Designing a minibinder against a putative transcriptional regulator from Methylococcaceae

The target was a putative transcriptional regulator from Methylococcaceae: MDIGDFLKRRRRQAGLTQEELAKKSRMSQSQISQIERGISDNVTIWNLRSIAKALGCAVVDLLPESDKKPRH

The starting binder was: SSILEKMKKIFLKQFHARPHFKNFDEAEAKLRKEFDEEMKKNNASSAAVIVFFDKALDQFEEYFKTKDEESAKEFFAALAEEVAAAQ

Backbone model:
């Protein structure tokens, strides 16, 4: 799974449409859609942080398991 | 140096400049400008960069909310040691 897959799951768990998440995160619905589809070449750390705050989760919750910090 | 090392140095620079910011919004604006210039042509960075960035921003935000110098200094002193060790 990639960031877009985790974003979609967290958004659906929060009961939000893409448009509602966009309003809460101060982003466009198009930006949210592009990130979820894995086609955005403009996913910034700022955007991820805004999305996480809108969802009430941590940025790490949007990241794939393989991208998380190694145990060592 | 890697993008992660550049981001660490930017955070250290702005942490040392913390008396110049009235609140977190001013610090975040400065950080955004510097980071966006470094990240202009990049997609989302590796998870390590993202996790570091999120932690460091949280420490900045907590500093401006609480004015807890000890907690902030502890985090950024450890960061300074990491940067020095990488050189």

All structures and changes in binding described here were predicted, not measured.

The first design made the substitutions Met7→Leu/Glu28→Met. The binder's Met7 had no stable target contact, while Glu28 rested against the target's Trp46. Computed binding was about the same, so the starting sequence remained the baseline. The pose shifted and neither new residue held a contact, suggesting that Glu28's packing was dispensable.

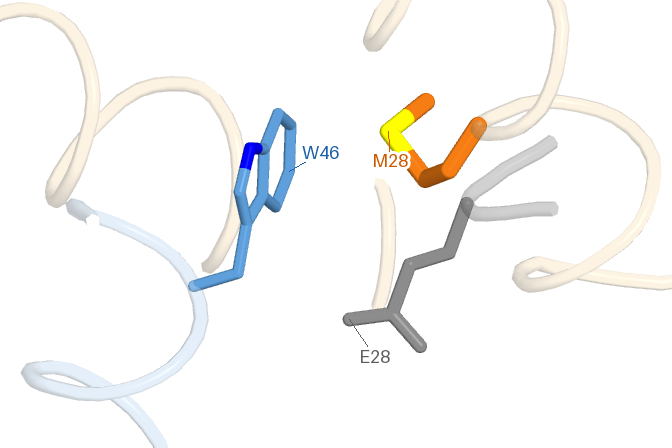
Glu28→Met near Trp46, with the old side chain gray, the new one orange and target residues blue. Each close-up shows one of several predicted models, with close polar atoms joined by dashes; the discussion ignores those that don't recur across predictions.

Next came Glu28→Phe/Ala48→Tyr/Asp58→Tyr. Glu28 lay against Trp46, Ala48 made no lasting contact, and Asp58 formed a salt bridge with the target's Arg49. The variant was predicted to perform worse than the baseline. No reliable pose emerged, leaving the cause unclear.

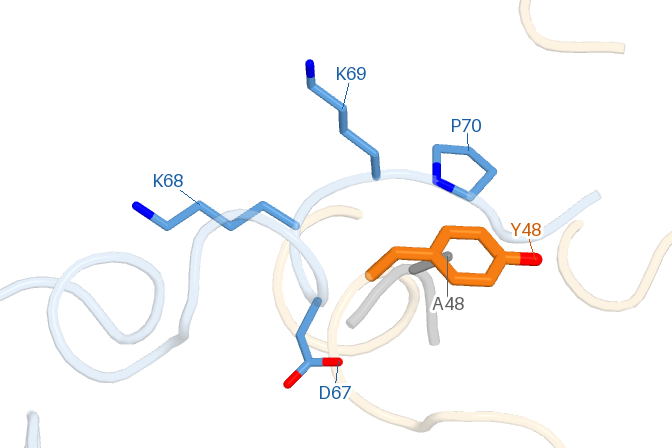
Ala48→Tyr with the target's Asp67, Lys68, Lys69 and Pro70.

Val51→Ile/Glu61→Gly replaced a valine that grazed the target's Val60 and Leu63 and a glutamate paired with its Arg49 and Lys53. This was a weaker predicted binder, again without a dependable pose. Glycine may have loosened the binder's third helix.

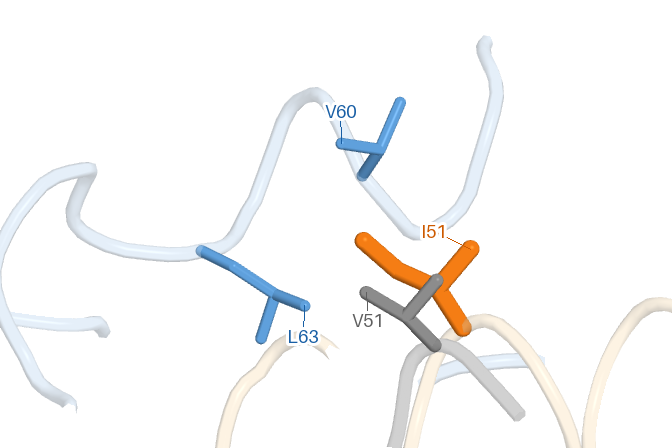
Val51→Ile with the target's Val60 and Leu63.

Phe35→Ile/Ala47→Ile/Asp58→Asn changed residues that met the target's Trp46, Asp67 and Arg49, respectively. The prediction was a gain in binding, and this became the baseline. Ile35 stayed on Trp46, Ile47 additionally reached the target's Leu63, and Asn58 hydrogen-bonded to Arg49, which the binder's Phe53 now also touched. Extra nonpolar contact may have helped, though no substitution could be credited alone.

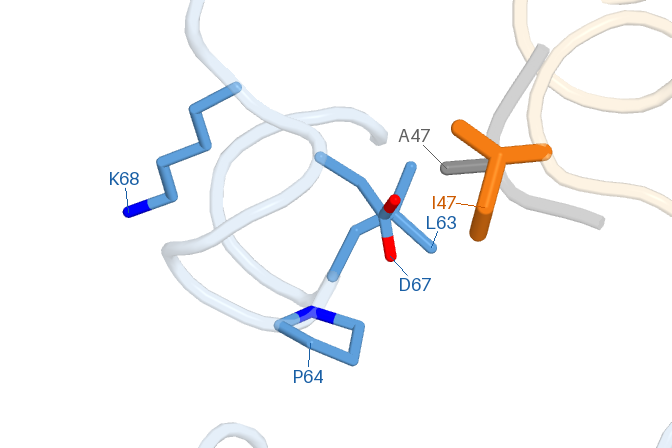
Ala47→Ile with the target's Leu63, Pro64, Asp67 and Lys68.

Arg32→Lys/Ile35→Tyr altered second-helix residues that both leaned on Trp46. By prediction this was probably a better binder, and it was carried forward. Both kept that contact, and Tyr35 also reached the target's Ile45, perhaps covering more nonpolar surface with its ring. The pose shifted, dropping the contacts of Ile47 with Leu63, Phe53 with Arg49 and Glu61 with Lys53.

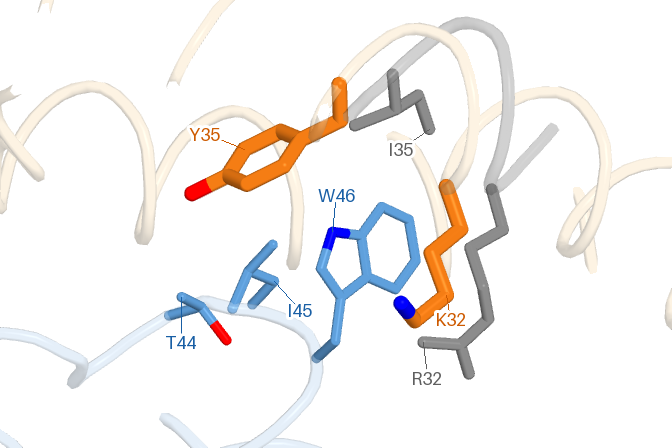
Arg32→Lys/Ile35→Tyr with the target's Thr44, Ile45 and Trp46.

In Val51→Met/Leu57→Ala, the valine had brushed the target's Leu63 and Lys68, and the leucine had packed against Trp46 and Arg49. The modelled interaction lost a great deal of strength. Met51 found no steady partner and Ala57 only grazed Arg49. Shortening the leucine likely left a gap beside the tryptophan.

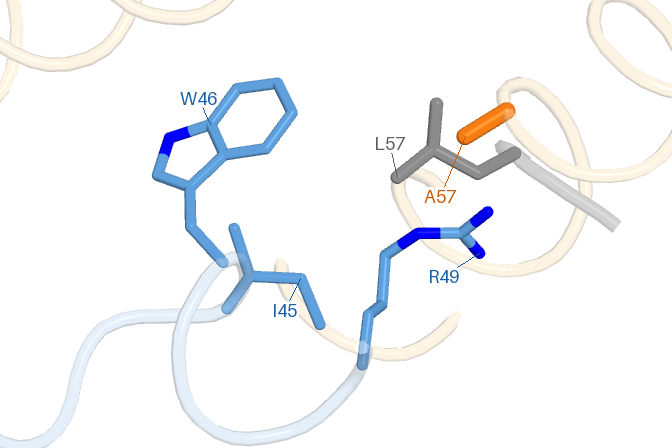
Leu57→Ala with the target's Ile45, Trp46 and Arg49.

Phe24→Trp/Glu61→Lys addressed the surroundings of Arg49, which Phe24 touched lightly and Glu61 held in a salt bridge. Computed binding was essentially unaltered, and the baseline stood. Neither replacement kept a contact, so Glu61's bridge seemed expendable, perhaps because the binder's Asp54 also paired with that arginine.

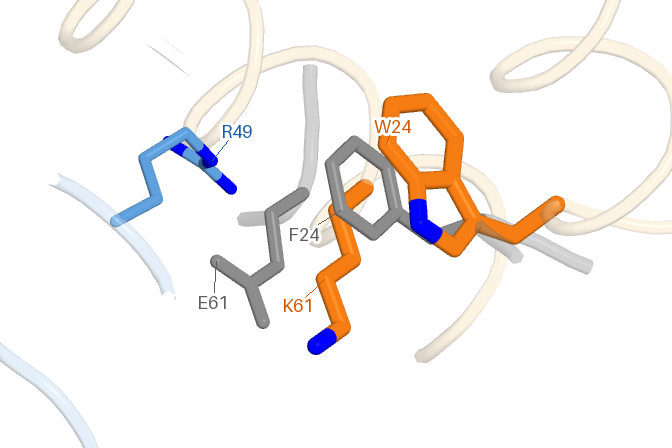
Phe24→Trp/Glu61→Lys with the target's Arg49.

Lys30→Val/Ser45→Gln changed a lysine with no regular target contact and a loop serine that just reached the target's Val43. The variant was predicted to outperform the baseline and replaced it. Val30 stayed off the interface, but Gln45 hydrogen-bonded to Val43's backbone and packed on the target's Thr44, while Ile47 regained Leu63. Glutamine's longer reach plausibly anchored the loop.

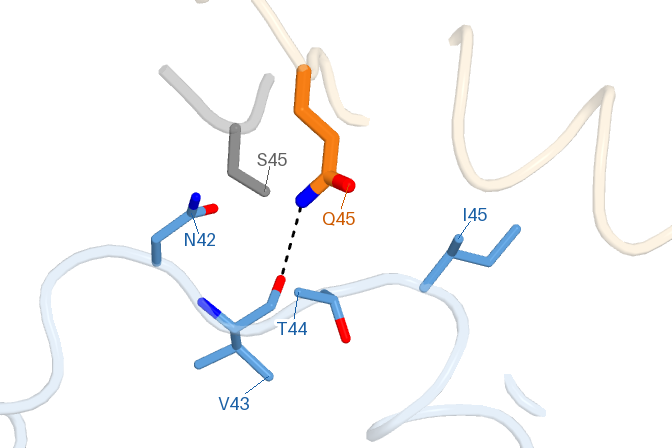
Ser45→Gln with the target's Asn42, Val43, Thr44 and Ile45.

Glu28→Gln/Asp54→His replaced acids that by now both formed salt bridges with Arg49, with Asp54 also touching the target's Val59. The result was a much weaker predicted binder. Gln28 lay against Trp46 and His54 kept only Val59. Glu61 picked up Arg49, but apparently could not make up for the lost charge pairing.

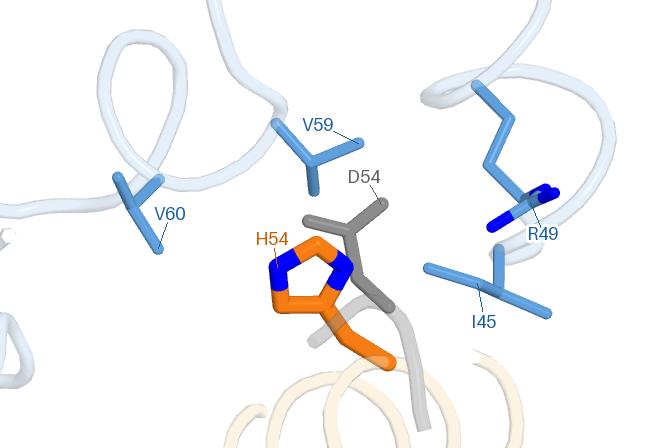
Asp54→His with the target's Ile45, Arg49, Val59 and Val60.

Gln45→Asn/Ile47→Arg altered the binder's contacts with Val43 and Thr44, and with the target's Leu63, Pro64 and Asp67. The predicted effect on binding was a loss. Asn45 kept the backbone hydrogen bond but missed Thr44, Arg47 traded its packing for a hydrogen bond to Pro64's backbone, and Glu61 replaced Glu28 on Arg49. Reduced packing was a likely cause.

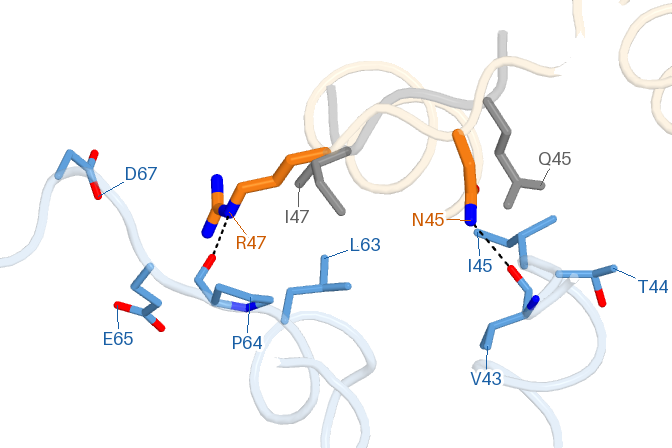
Gln45→Asn/Ile47→Arg with the target's Val43, Thr44, Leu63, Pro64 and Asp67.

Glu28→Tyr/Leu57→Phe put rings in place of Arg49's glutamate partner and the leucine against Trp46 and Arg49. This was probably a far worse binder, according to the prediction. Tyr28 settled on Trp46, Phe57 retained the leucine's partners, and Ile47 lost Leu63. The missing salt bridge or crowding around the tryptophan could have been responsible.

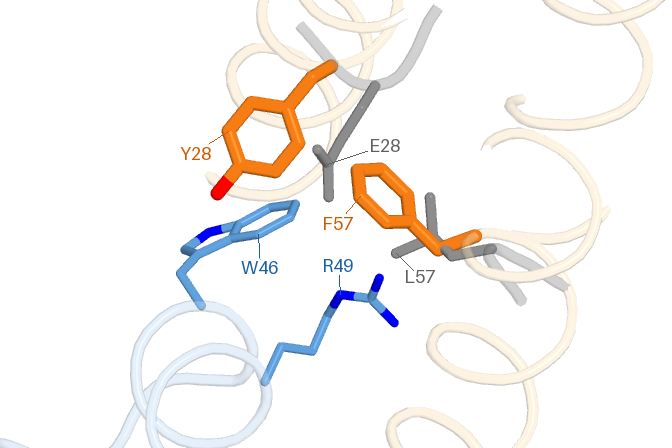
Glu28→Tyr/Leu57→Phe with the target's Trp46 and Arg49.

In Ile47→Met/Phe53→Leu, the isoleucine had touched Leu63, Pro64 and Asp67, and the phenylalanine Ile45 and Trp46. The predicted interaction weakened. Met47 lost Asp67 and Leu53 lost Trp46. Tyr35 also left Ile45, the binder's Asp36 lost its hydrogen bond to Trp46, and Glu61 again replaced Glu28 on Arg49. Phe53's ring may have supported this whole arrangement.

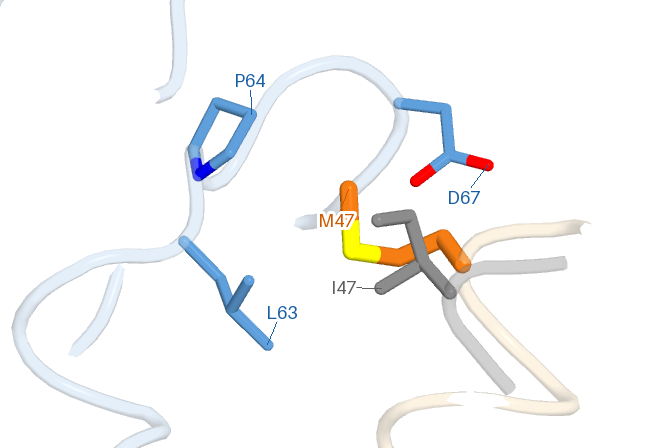
Ile47→Met with the target's Leu63, Pro64 and Asp67.

Gln45→Asn/Ile47→His revisited the glutamine on Val43 and Thr44 and the isoleucine on Leu63, Pro64 and Asp67. Computed binding was weaker. Asn45 again missed Thr44, His47 touched the target's Ile3 and Pro64, and Glu28's salt bridge disappeared. Because the arginine variant also carried Asn45, the shorter amide could have explained both losses.

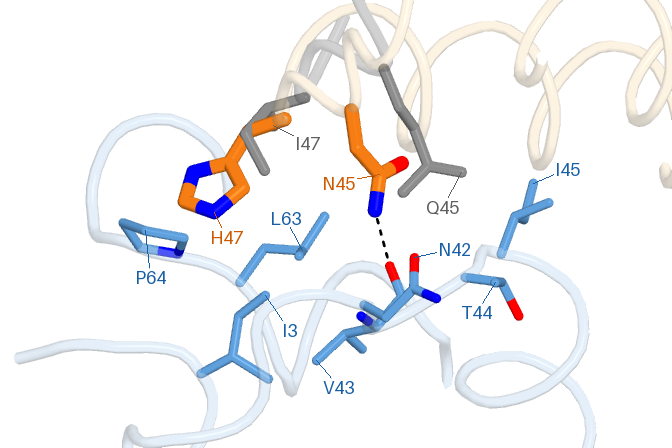
Gln45→Asn/Ile47→His with the target's Ile3, Val43, Thr44, Leu63 and Pro64.

Tyr35→Phe/Ile50→Met changed the ring on Ile45 and Trp46 and an isoleucine nestled among the target's Ile45, Leu48 and Leu63. The variant fell below the baseline in predicted binding. Phe35 kept the tyrosine's partners, but Met50 retained only Ile45, while Glu28's bridge and Gln45's bond to Val43 vanished. Flexible methionine seemingly fitted this patch less well than branched isoleucine.

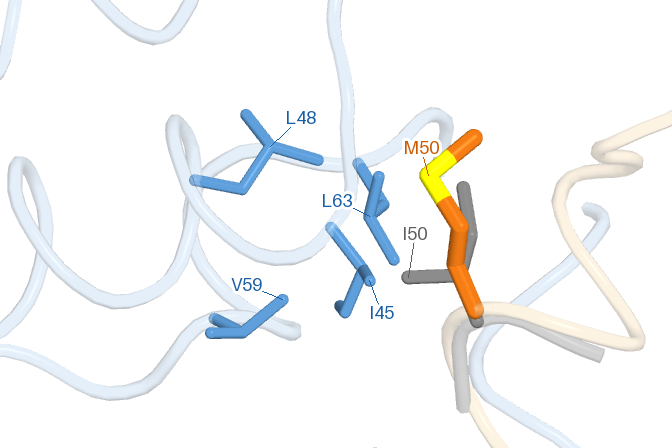
Ile50→Met with the target's Ile45, Leu48, Val59 and Leu63.

Gln45→Glu/Ile50→Ala replaced the same isoleucine along with the glutamine holding Val43 and Thr44. This was a far weaker predicted binder. Glu45 made no stable contact, Ala50 reached only Ile45, and Phe53 lost Ile45, although new contacts formed with the target's Val59, Val60 and Lys53. Glutamate cannot normally donate a hydrogen bond to a backbone carbonyl, and alanine was probably too small.

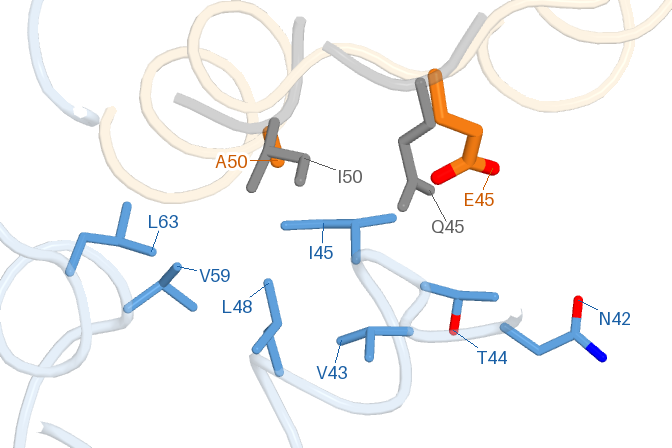
Gln45→Glu/Ile50→Ala with the target's Val43, Thr44, Ile45, Leu48 and Leu63.

Lys32→Asp/Ile50→Met/Asn58→Asp changed the lysine on Trp46, the isoleucine on Ile45, Leu48 and Leu63, and the asparagine bonded to Arg49. The prediction was a large loss of binding. Asp32 hydrogen-bonded to Trp46 and Asp58 and Glu61 paired with Arg49, but Glu28 left Arg49, Tyr35 and Asp36 left Trp46, and Met50 again held only Ile45. The new polar contacts apparently did not repay those disruptions.

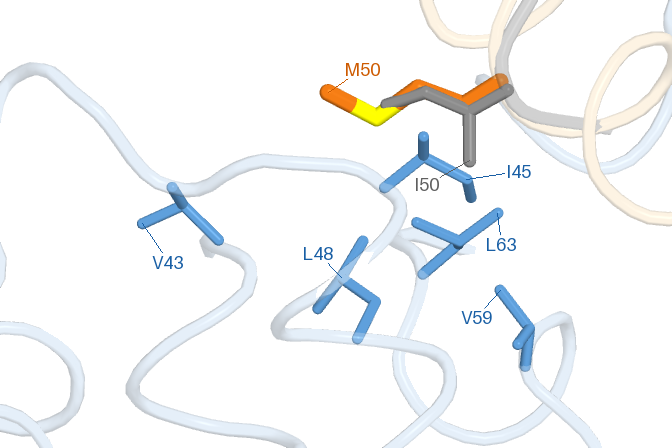
Ile50→Met with the target's Val43, Ile45, Leu48, Val59 and Leu63.

Glu28→Lys/Leu57→Phe returned to Arg49's glutamate partner and the leucine against Trp46 and Arg49. The prediction marked it as probably a worse binder. Lys28 had no steady contact, while Phe57 kept the leucine's partners. A positive charge was presumably unwelcome near arginine, though the phenylalanine may have contributed.

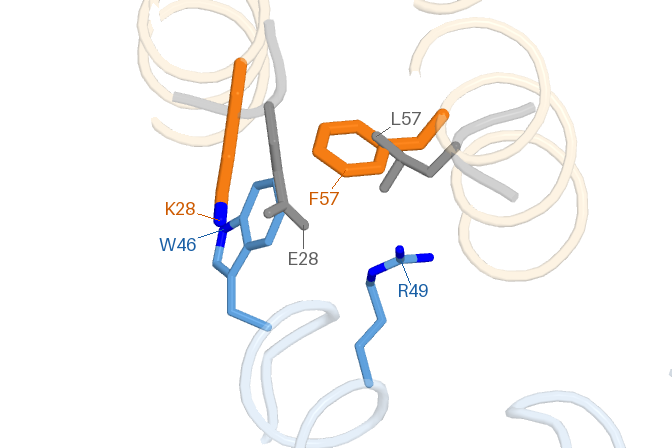
Glu28→Lys/Leu57→Phe with the target's Trp46 and Arg49.

Lys8→Leu/Phe76→Leu changed residues in the binder's first and fourth helices, neither in steady contact with the target. The modelled interaction gained greatly in strength, making this the baseline. Neither leucine engaged the target, though Val51 now packed on Val60. The contacts hardly explained so large a gain, and better packing within the binder was only a possibility.

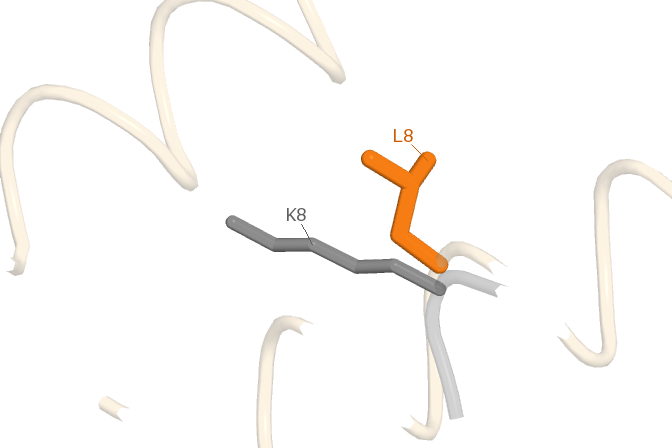
Lys8→Leu, with no target residue close enough to draw.

That design was the best overall, with a confidently modelled interface and far better predicted binding than the start. It carried Lys8→Leu/Lys30→Val/Arg32→Lys/Phe35→Tyr/Ser45→Gln/Ala47→Ile/Asp58→Asn/Phe76→Leu.

Its sequence was: SSILEKMLKIFLKQFHARPHFKNFDEAEAVLKKEYDEEMKKNNAQSIAVIVFFDKALNQFEEYFKTKDEESAKEFLAALAEEVAAAQ

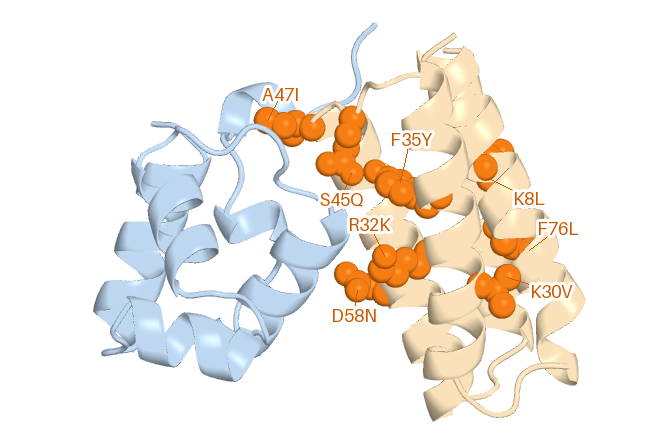
The final complex, with the target pale blue, the binder pale orange and substituted side chains as orange spheres.

The predictions favored a binder that enclosed the target's Ile45 and Trp46, using aromatic rings at binder positions 35 and 53, leucine at 57, Lys32 alongside and a hydrogen bond from Asp36. They favored branched nonpolar residues nearby: Ile50 on the target's Ile45 and Leu48, Ile47 on Pro64 and Val51 on Val60. The target's Arg49 was best served by the acids Glu28 and Asp54, with neutral Asn58 sufficient beside them, and its Val43 to Ile45 backbone suited the long amide of Gln45.

Since substitutions always came in groups, the warnings were tentative. The predictions disfavored designs that shrank positions 50, 53 or 57, put methionine at 50 or phenylalanine at 57, shortened or charged Gln45, replaced Ile47, or removed Arg49's acidic partners at 28 and 54 together. Glu61 appeared dispensable as a contact, whereas positions away from the interface deserved attention, as the leucines at 8 and 76 showed.